Interviewer: The target is 5-formyltetrahydrofolate cyclo-ligase from the TACK group, possibly just one domain of it: MSVNIQKAALRKHLLEKRDATSAELREISSEKIHQNLKKISAYTNSQNIACYFPIGSEINTYDIMLDILRQNKNLLLPRITNDNLQFYIVSNLEKLEKGNFEIMEPKDSCKKAEKIDCVLIPTVGVSKSGVRLGYGKGYYDRFLSLIDAVKISLTYSKQIVKSIPNDSHDVKIDWIVTEDENVKIS

The starting binder is a nanobody: QVQLVESGGGLVQAGGSLRLSCAASGFSLIFTSTHWYRQAPGKEREWVAAIYGPFGNTHYADSVKGRFTISRDNAKNTVYLQMNSLKPEDTAVYYCNVRYFLPSGDTENYWGQGTQVTVSS

Co-folded model of the target and the binder:
């Protein structure tokens, strides 16, 4: 079975598992993840933080985004253009619009990000060896390959798996943050 | 002095409606997240709904989705919980919780004293 077929099967399974999370558990887990994230000095010392606008069963990043804005740090959010991620400085959340795949995106009038210190990454599955499984479009994998920033996967503890099929071009993450623990990838 | 005062509770028949209010004084709700929790006798406190930031993004527990609506009036510095199609299972003390983010990066949690909601069959 090819790596792509194995990834698709695992992705479907892990998405179904994540989507079974109750709204209550999502809110509790997201609060704990925010608290655990703030224990990582590479995150708390960052000034230019790329985050994401959450959809569905993804970890709820609203408090994270508010906290970044309240600290007068640069909150960066992605826009998908021609199958690529580009990040923009968002000074308030009213500058979002609905884009591709029902994802809220920065308006075209937002300034394009010039520096990224840290990236908070939506995650379908992850291994403790640092392999991340996304939605299968390659947007984050391509983007992450082009930057030199601390890469932090936000996910539920139940989305950590023993191994994920990968090839030599997959980008490794630096941290996994769950409701239960922070995992530094060596 | 920071205060959160819940009001609007009471006795209502099943199928009825109530609107709860959470009025904040001593700080602005603009850069906060506000949550409603409830606690029935003999049960653990459970999360009900949240409203995030100045744009009013809202989330709901599965048990209340489609029946309850959370909203905020920034001019009155007040968060509301509109509760429709009430069931006896909604009987509880309802608590307002505000997570207030400081420029230092610290978070403060404020709680109200609660308002009783009783739904009779």
């Amino acid at each position: 079975m090819s790596v792509n077929i194995q990834k698709a099967a695992l992705r479907k399974h892990l998405l179904e598992k994540r989507d079974a999370t109750s709204a209550e558990l999502r809110e509790i887990s997201s609060e704990k993840i925010h608290q655990n994230l703030k224990k990582i000095s590479a995150y708390t010392n960052s000034q230019n933080i790329a985050c994401y606008f959450p959809i569905g069963s993804e970890i709820n990043t609203y408090d994270i985004m508010l906290d970044i804005l309240r600290q007068n740090k640069n909150l960066l959010l992605p826009r998908i253009t021609n199958d690529n991620l580009q990040f923009y400085i968002v000074s308030n959340l009213e500058k979002l619009e609905k884009g591709n795949f029902e994802i809220m995106e920065p308006k075209d009038s937002c300034k394009k990000a010039e520096k990224i210190d840290c990236v908070l990454i939506p995650t379908v599955g992850v291994s403790k060896s640092g392999v991340r499984l996304g939605y299968g479009k390659g947007y984050y994998d391509r983007f992450l390959s082009l930057i030199d920033a601390v890469k932090i996967s936000l996910t539920y503890s139940k989305q950590i798996v023993k191994s994920i099929p990968n090839d030599s071009h997959d980008v490794k993450i630096d941290w996994i943050v769950t409701e239960d623990e922070n995992v530094k990838i060596s | 002095q920071v205060q959160l005062v819940e009001s609007g509770g009471g006795l209502v028949q099943a199928g009825g409606s109530l609107r709860l209010s959470c009025a904040a004084s001593g700080f602005s709700l603009i850069f906060t997240s506000t949550h409603w929790y409830r606690q029935a006798p003999g049960k653990e406190r459970e999360w009900v709904a949240a409203i995030y930031g100045p744009f009013g993004n809202t989330h709901y527990a599965d048990s209340v989705k489609g029946r309850f609506t959370i909203s905020r009036d920034n001019a009155k510095n007040t968060v509301y919980l509109q509760m429709n199609s009430l069931k006896p299972e909604d009987t509880a003390v309802y608590y307002c919780n505000v997570r207030y983010f400081l420029p230092s990066g610290d978070t403060e949690n404020y709680w109200g004293q609660g308002t009783q909601v009783t739904v009779s069959s």

Where do they meet?

Designer: On a mostly helical surface. The target offers acidic Glu27, Glu31 and Asp63, a largely hydrophobic patch around Tyr62, Leu66 and Leu93, and basic Lys38 and Arg70. Numbering runs sequentially along each chain, without an antibody scheme. Every structure and binding effect discussed here is computed, not measured. Each variant is compared with the reference, the best design so far.

Interviewer: What comes of editing the binder's Gly53 to Glu and Phe55 to Pro in CDR2, with Tyr100 to Trp and Phe101 to Met in CDR3?

Designer: The predicted effect is strongly negative. In the reference, Phe55 rests against target Leu93, Tyr100 hydrogen-bonds to target Arg70, and Phe101 lies across target Asp63, Leu66, Asp67 and Arg70. The variant has no reliable placement, so its contacts are unknown, though losing two phenyl rings may cost packing.

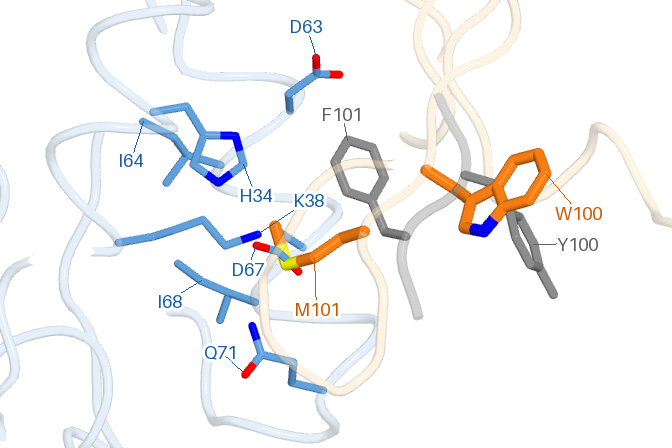
Phe101 to Met and Tyr100 to Trp, overlaid on the reference pose near target Asp63 and Asp67, with old side chains gray, new ones orange and target residues blue. Each close-up shows one of several predicted models, with close polar atoms joined by dashes; the text counts only contacts that most of the models share.

Interviewer: And Leu102 to Ile with Gly105 to Ala, both in CDR3?

Designer: The modelled interface deteriorates sharply, leaving no dependable pose. Leu102 only grazes the target, while the Gly105 backbone hydrogen-bonds to target Lys38. Alanine and beta-branched isoleucine both restrict the backbone, so either could disturb the loop.

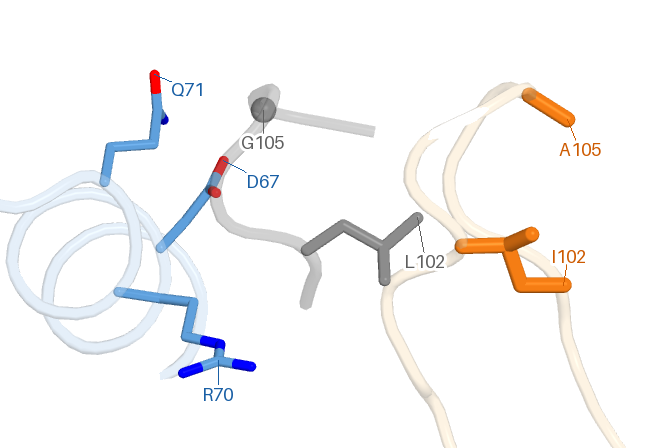
Gly105 to Ala and Leu102 to Ile, overlaid on the reference pose beside target Arg70 and Gln71.

Interviewer: What about Phe101 to Tyr and Asp106 to Gly in that loop?

Designer: The pair is predicted to be harmless but no advance, so the reference stays. Tyr101 hydrogen-bonds to target Asp63 and trades packing on target Leu66 for His34, while position 106 remains peripheral. Binder Arg99 gains a salt bridge to target Glu27 as binder His59 loses its hydrogen bond there. The changes may simply cancel.

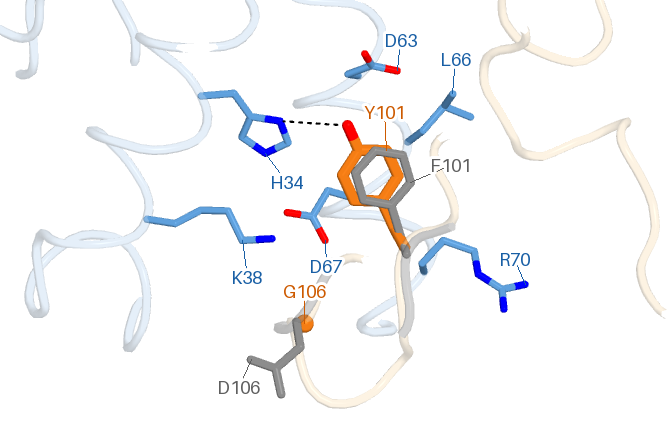
Phe101 to Tyr and Asp106 to Gly, with target His34, Lys38 and Asp63.

Interviewer: How does Phe55 to Arg fare with Arg99 to Ile in CDR3?

Designer: It is computed to be very unfavorable, and the binder's position becomes uncertain. Arg99 forms salt bridges with target Glu31 and Asp63, which isoleucine cannot do. Arginine at 55 also puts a charge where a ring meets target Leu93. Either could be responsible.

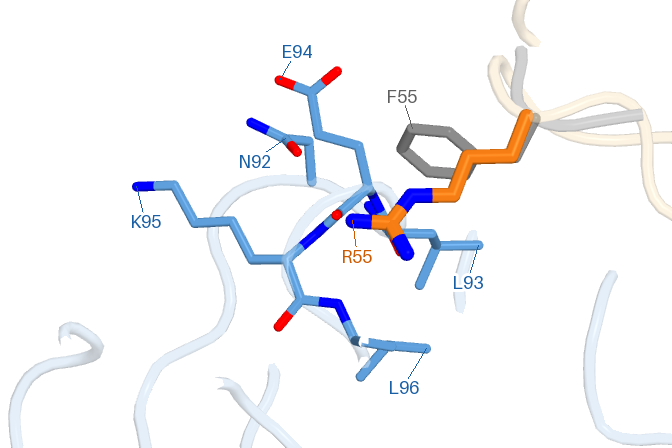
Phe55 to Arg, overlaid on the reference pose near target Leu93.

Interviewer: Take Pro103 to Arg and Asp106 to Glu, in CDR3.

Designer: The predicted effect is positive, and this variant becomes the reference. Arg103 lies against target Arg70 as proline does, now bringing like charges together, and Glu106 still only brushes target Lys38. These contacts don't explain the gain.

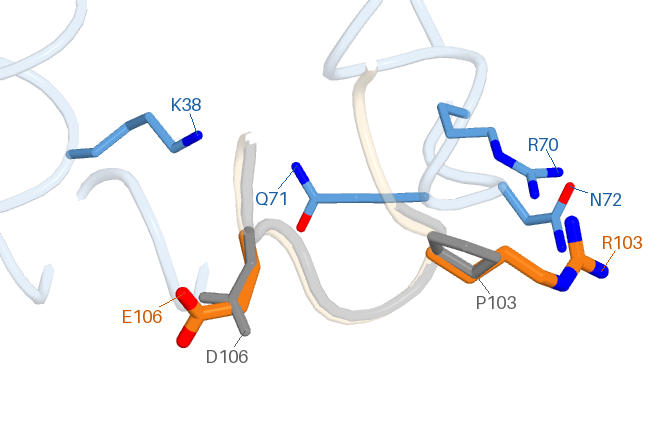
Pro103 to Arg and Asp106 to Glu, with target Lys38 and Arg70.

Interviewer: What happens with Gly53 to Phe and Gly56 to Asp in CDR2?

Designer: They are predicted to be very harmful together, with no credible pose. The glycines make only glancing contact with target Leu66 and Glu97, respectively. The loop may need their small size or flexibility, and aspartate could repel that glutamate.

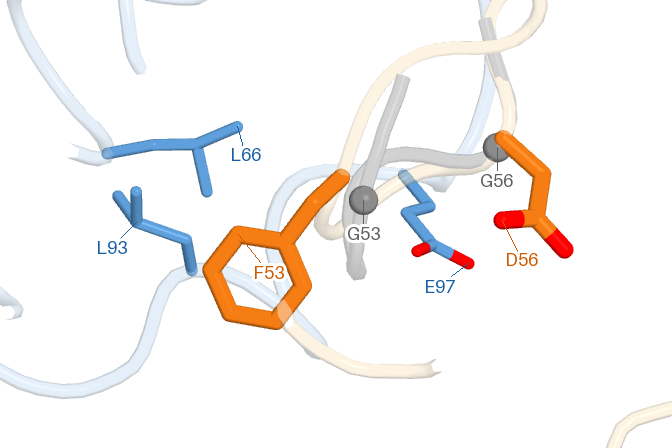
Gly53 to Phe and Gly56 to Asp, overlaid on the reference pose near target Leu66 and Glu97.

Interviewer: And Tyr52 to Gly in CDR2, with Leu102 to Gly?

Designer: The modelled interface deteriorates badly. Tyr52 hydrogen-bonds to target Glu27 and Asn60 and packs against target Tyr62 and Asp63, whereas Leu102 sits at the margin. Removing the tyrosine side chain seems the likelier cause, but there is no trustworthy structure to check.

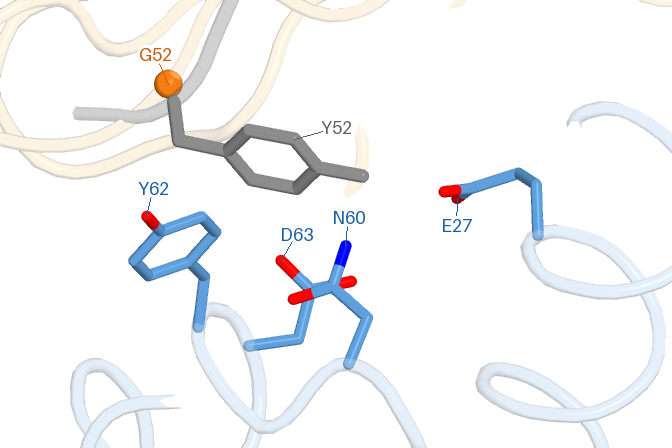
Tyr52 to Gly, overlaid on the reference pose among target Glu27, Asn60, Tyr62 and Asp63.

Interviewer: Suppose the edits are Phe55 to Leu, Asn57 to Asp, Phe101 to Leu and Gly105 to Ser.

Designer: That set is computed to be highly unfavorable, and its contacts are unresolved. In this reference, Phe55 covers target Met65, Leu66 and Leu93, and Phe101 spans target residues from His34 to Arg70. Leucine may fill those spaces less well than a flat ring. The other edits could disturb hydrogen bonds from Asn57 to target Tyr62 and from Gly105 to target Lys38.

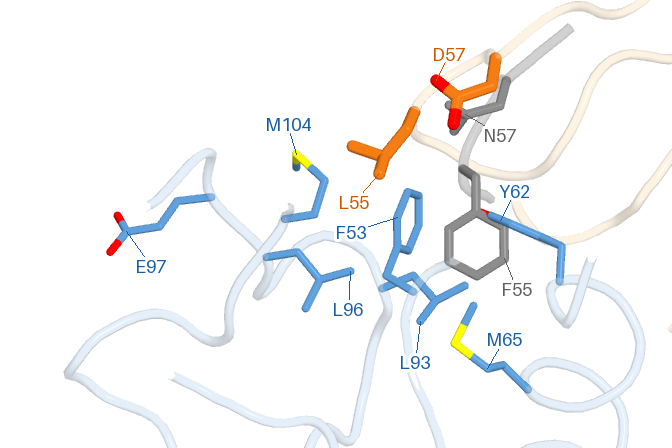
Phe55 to Leu and Asn57 to Asp, with target Tyr62, Met65 and Leu93.

Interviewer: What if Phe55 to Leu comes with Arg103 to Tyr?

Designer: Again the predicted effect is strongly negative, without a settled pose. The variant replaces both the ring on the hydrophobic patch and the arginine beside target Arg70. Leu55 recurs, which makes it a suspect without isolating it.

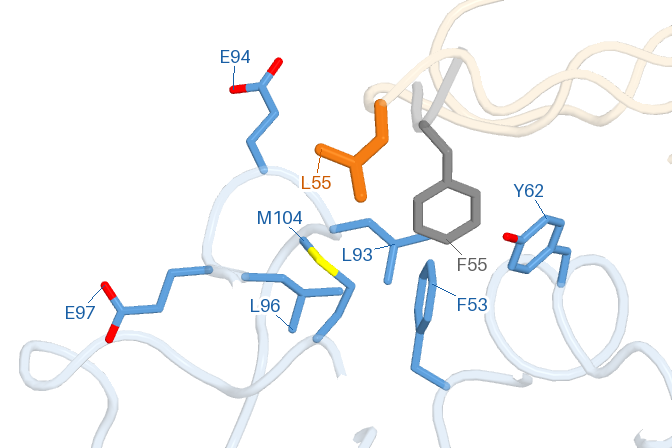
Phe55 to Leu, with target Phe53, Tyr62 and Leu93.

Interviewer: How about Ser33 to Glu in CDR1, with Tyr52 to Phe?

Designer: This is predicted to be very harmful. Ser33 hydrogen-bonds to target Asp63, so glutamate would bring a longer, negative side chain toward an acid. Phenylalanine lacks the hydroxyl that Tyr52 offers target Glu27 and Asn60. Both explanations are inferences, since the variant cannot be placed reliably.

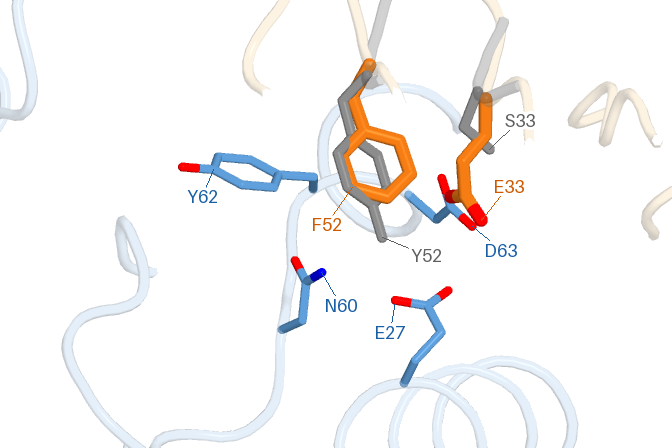
Tyr52 to Phe and Ser33 to Glu, overlaid on the reference pose near target Glu27, Asn60 and Asp63.

Interviewer: In CDR3, what do Glu106 to Gln and Thr107 to Tyr do?

Designer: The modelled interface deteriorates. Thr107's hydrogen bond to target Lys38 gives way to Tyr107 bonding with target Glu31 and leaning on Gln35. Gln106 still skims target Lys38, without the complementary charge. Elsewhere, binder Pro54 loses target Leu93, while binder Ala61 and Asp62 approach target Glu24, pairing two acids. The binder may shift to a poorer fit.

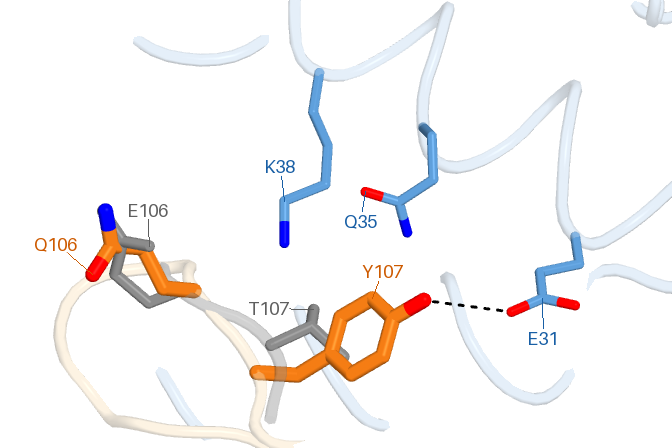
Thr107 to Tyr and Glu106 to Gln, with target Glu31, Gln35 and Lys38.

Interviewer: And Tyr52 to Met with Phe55 to Asp?

Designer: The pair is computed to be very unfavorable, and no clear pose emerges. Methionine cannot reproduce the tyrosine's hydrogen bonds, and burying aspartate against target Met65, Leu66 and Leu93 would probably be costly.

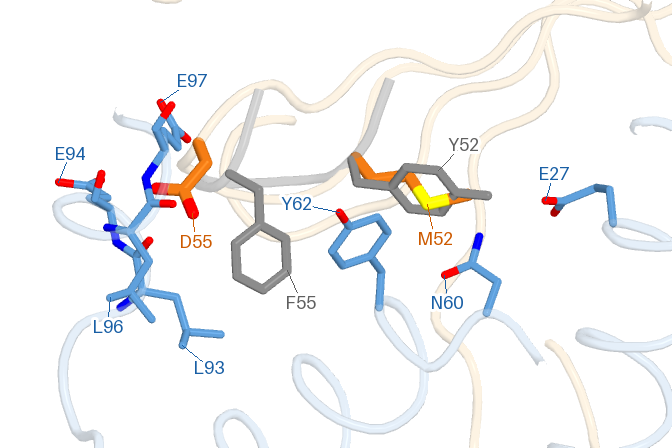
Phe55 to Asp and Tyr52 to Met, overlaid on the reference pose near target Asn60 and Leu93.

Interviewer: Consider Tyr52 to Trp, Pro54 to Tyr, Phe55 to Tyr and Phe101 to Tyr.

Designer: Their predicted effect is heavily negative. Pro54 fits against target Leu66 and Leu93, close to the binder's rings at 52 and 55. Enlarging all three may overcrowd CDR2, although the placement is too uncertain to show it.

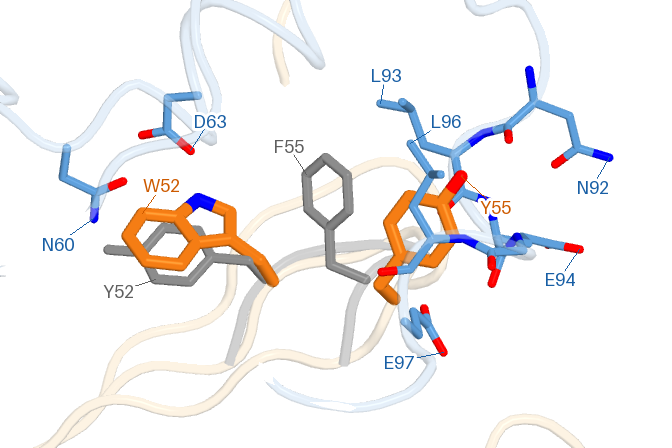
Phe55 to Tyr and Tyr52 to Trp, overlaid on the reference pose near target Asp63 and Leu93.

Interviewer: What about just Phe55 to Arg and Phe101 to Tyr?

Designer: The modelled interface deteriorates severely, with no convincing pose. Tyr101 is tolerated in an earlier variant, so suspicion falls on Arg55, whose charge seems ill suited to the target's hydrophobic patch.

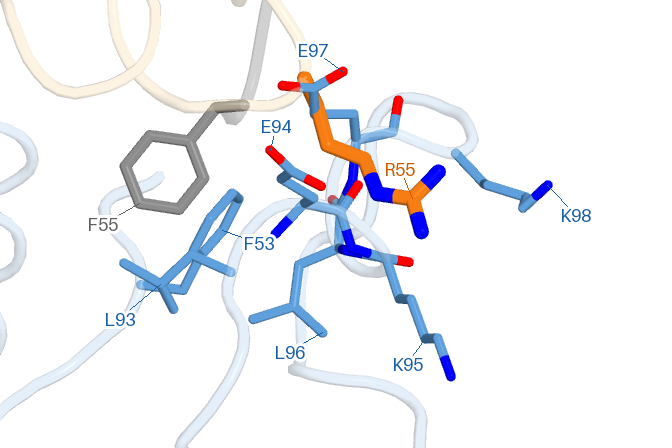
Phe55 to Arg, overlaid on the reference pose near target Phe53 and Leu93.

Interviewer: How do Phe55 to Tyr and Gly56 to Arg fare with Tyr100 to Phe and Asn109 to Leu in CDR3?

Designer: They are predicted to be very harmful. Tyr55 keeps target Leu93 and meets Tyr62, but loses Met65 and Leu66, perhaps because its hydroxyl resists burial. Arg56 loses glycine's faint contact with target Glu97, Phe100 still only grazes target Arg70, and position 109 makes no lasting contact either way.

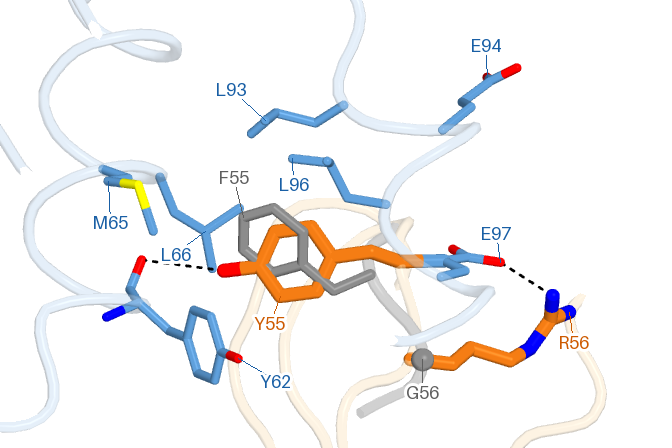
Phe55 to Tyr and Gly56 to Arg, with target Tyr62, Met65, Leu66 and Leu93.

Interviewer: And Pro54 to Leu with Tyr100 to Asp?

Designer: The modelled interface improves, and both edits join the reference. Yet Leu54 only brushes target Leu66, Leu69 and Leu93, with less packing than proline, and Asp100 loses tyrosine's slight contact with target Arg70. The contacts leave the gain unexplained; a change in loop shape is one possibility.

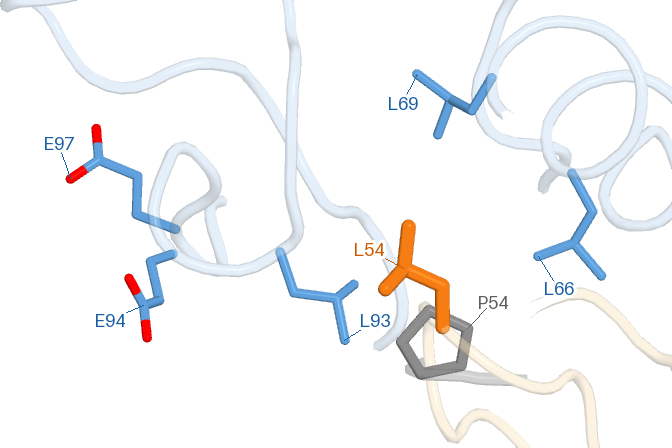
Pro54 to Leu, with target Leu66, Leu69 and Leu93.

Interviewer: What follows from Phe31 to Tyr in CDR1, Asn57 to Ala in CDR2, and Ser104 to Asp and Glu106 to Ser in CDR3?

Designer: The set is computed to be favorable, and all four are carried forward. Tyr31 keeps the packing against target Leu69 and Arg70, as Ala57 does against target Tyr62. Asp104 loses a faint contact with target Gln71, and Ser106 gains one with target Lys38. Binder Phe55 now also reaches target Leu69, which may contribute, but no single edit can take the credit.

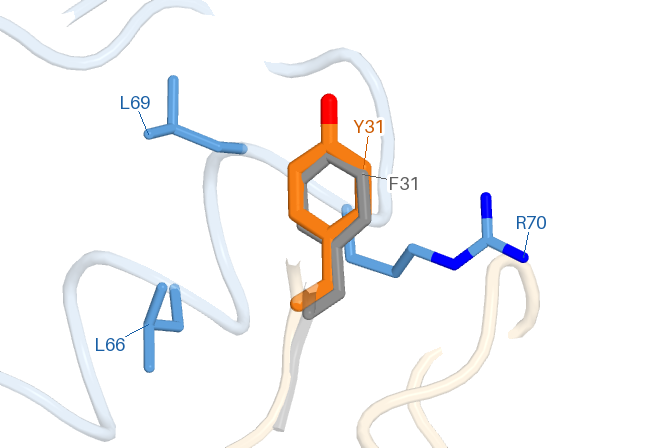
Phe31 to Tyr, with target Leu66, Leu69 and Arg70.

Interviewer: What about Phe55 to Met with Arg99 to Tyr?

Designer: The predicted effect is negative, so the reference stands. Phe55 nestles among target Phe53, Tyr62, Met65, Leu66 and Leu69, whereas methionine reaches only target Tyr62 and Leu93. Tyr99 still rests on target Glu31 but forfeits the salt bridges to Glu27, Glu31 and Asp63. New contacts from binder Trp47, Leu54 and His59 apparently don't compensate.

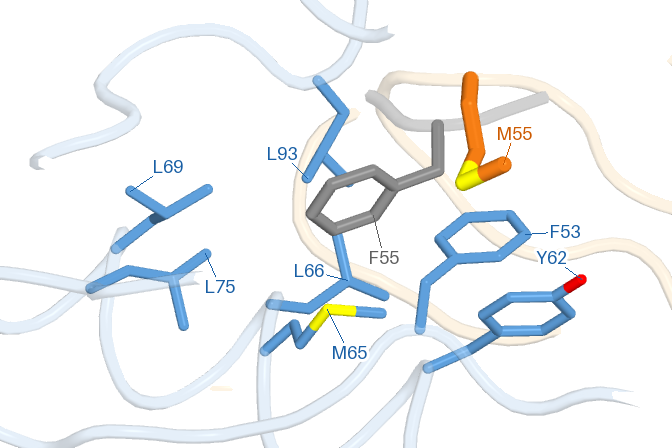
Phe55 to Met, with target Phe53, Tyr62, Met65, Leu66 and Leu93.

Interviewer: Which design comes out best overall?

Designer: The one carrying Phe31 to Tyr, Pro54 to Leu, Asn57 to Ala, Tyr100 to Asp, Pro103 to Arg, Ser104 to Asp and Asp106 to Ser. It is predicted to be far better than the start, with a confidently modelled interface: QVQLVESGGGLVQAGGSLRLSCAASGFSLIYTSTHWYRQAPGKEREWVAAIYGLFGATHYADSVKGRFTISRDNAKNTVYLQMNSLKPEDTAVYYCNVRDFLRDGSTENYWGQGTQVTVSS

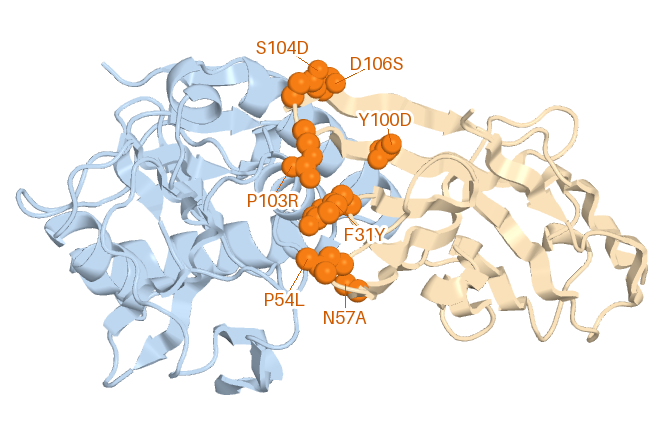
The whole final complex, with the target pale blue, the binder pale orange and side chains that differ from the start as orange spheres.

Interviewer: So what does this target want from a binder?

Designer: The predictions favor phenylalanine at binder position 55 on the hydrophobic patch, and an aromatic ring at 101, either phenylalanine or apparently tyrosine, beside target Asp63 and Arg70. Facing the target's acids, they favor hydrogen-bond donors and positive charge: Ser33, Tyr52 and Arg99. Binder Gly105 and Thr107 hold target Lys38, while Tyr31, Trp47 and His59 add packing.

They disfavor variants that replace Phe55, Tyr52 or Arg99, put an acid at 33, or give side chains to the glycines at 53, 56 and 105, although each such edit comes mixed with others. The predicted gains come from editing around the central contacts while keeping those residues in place.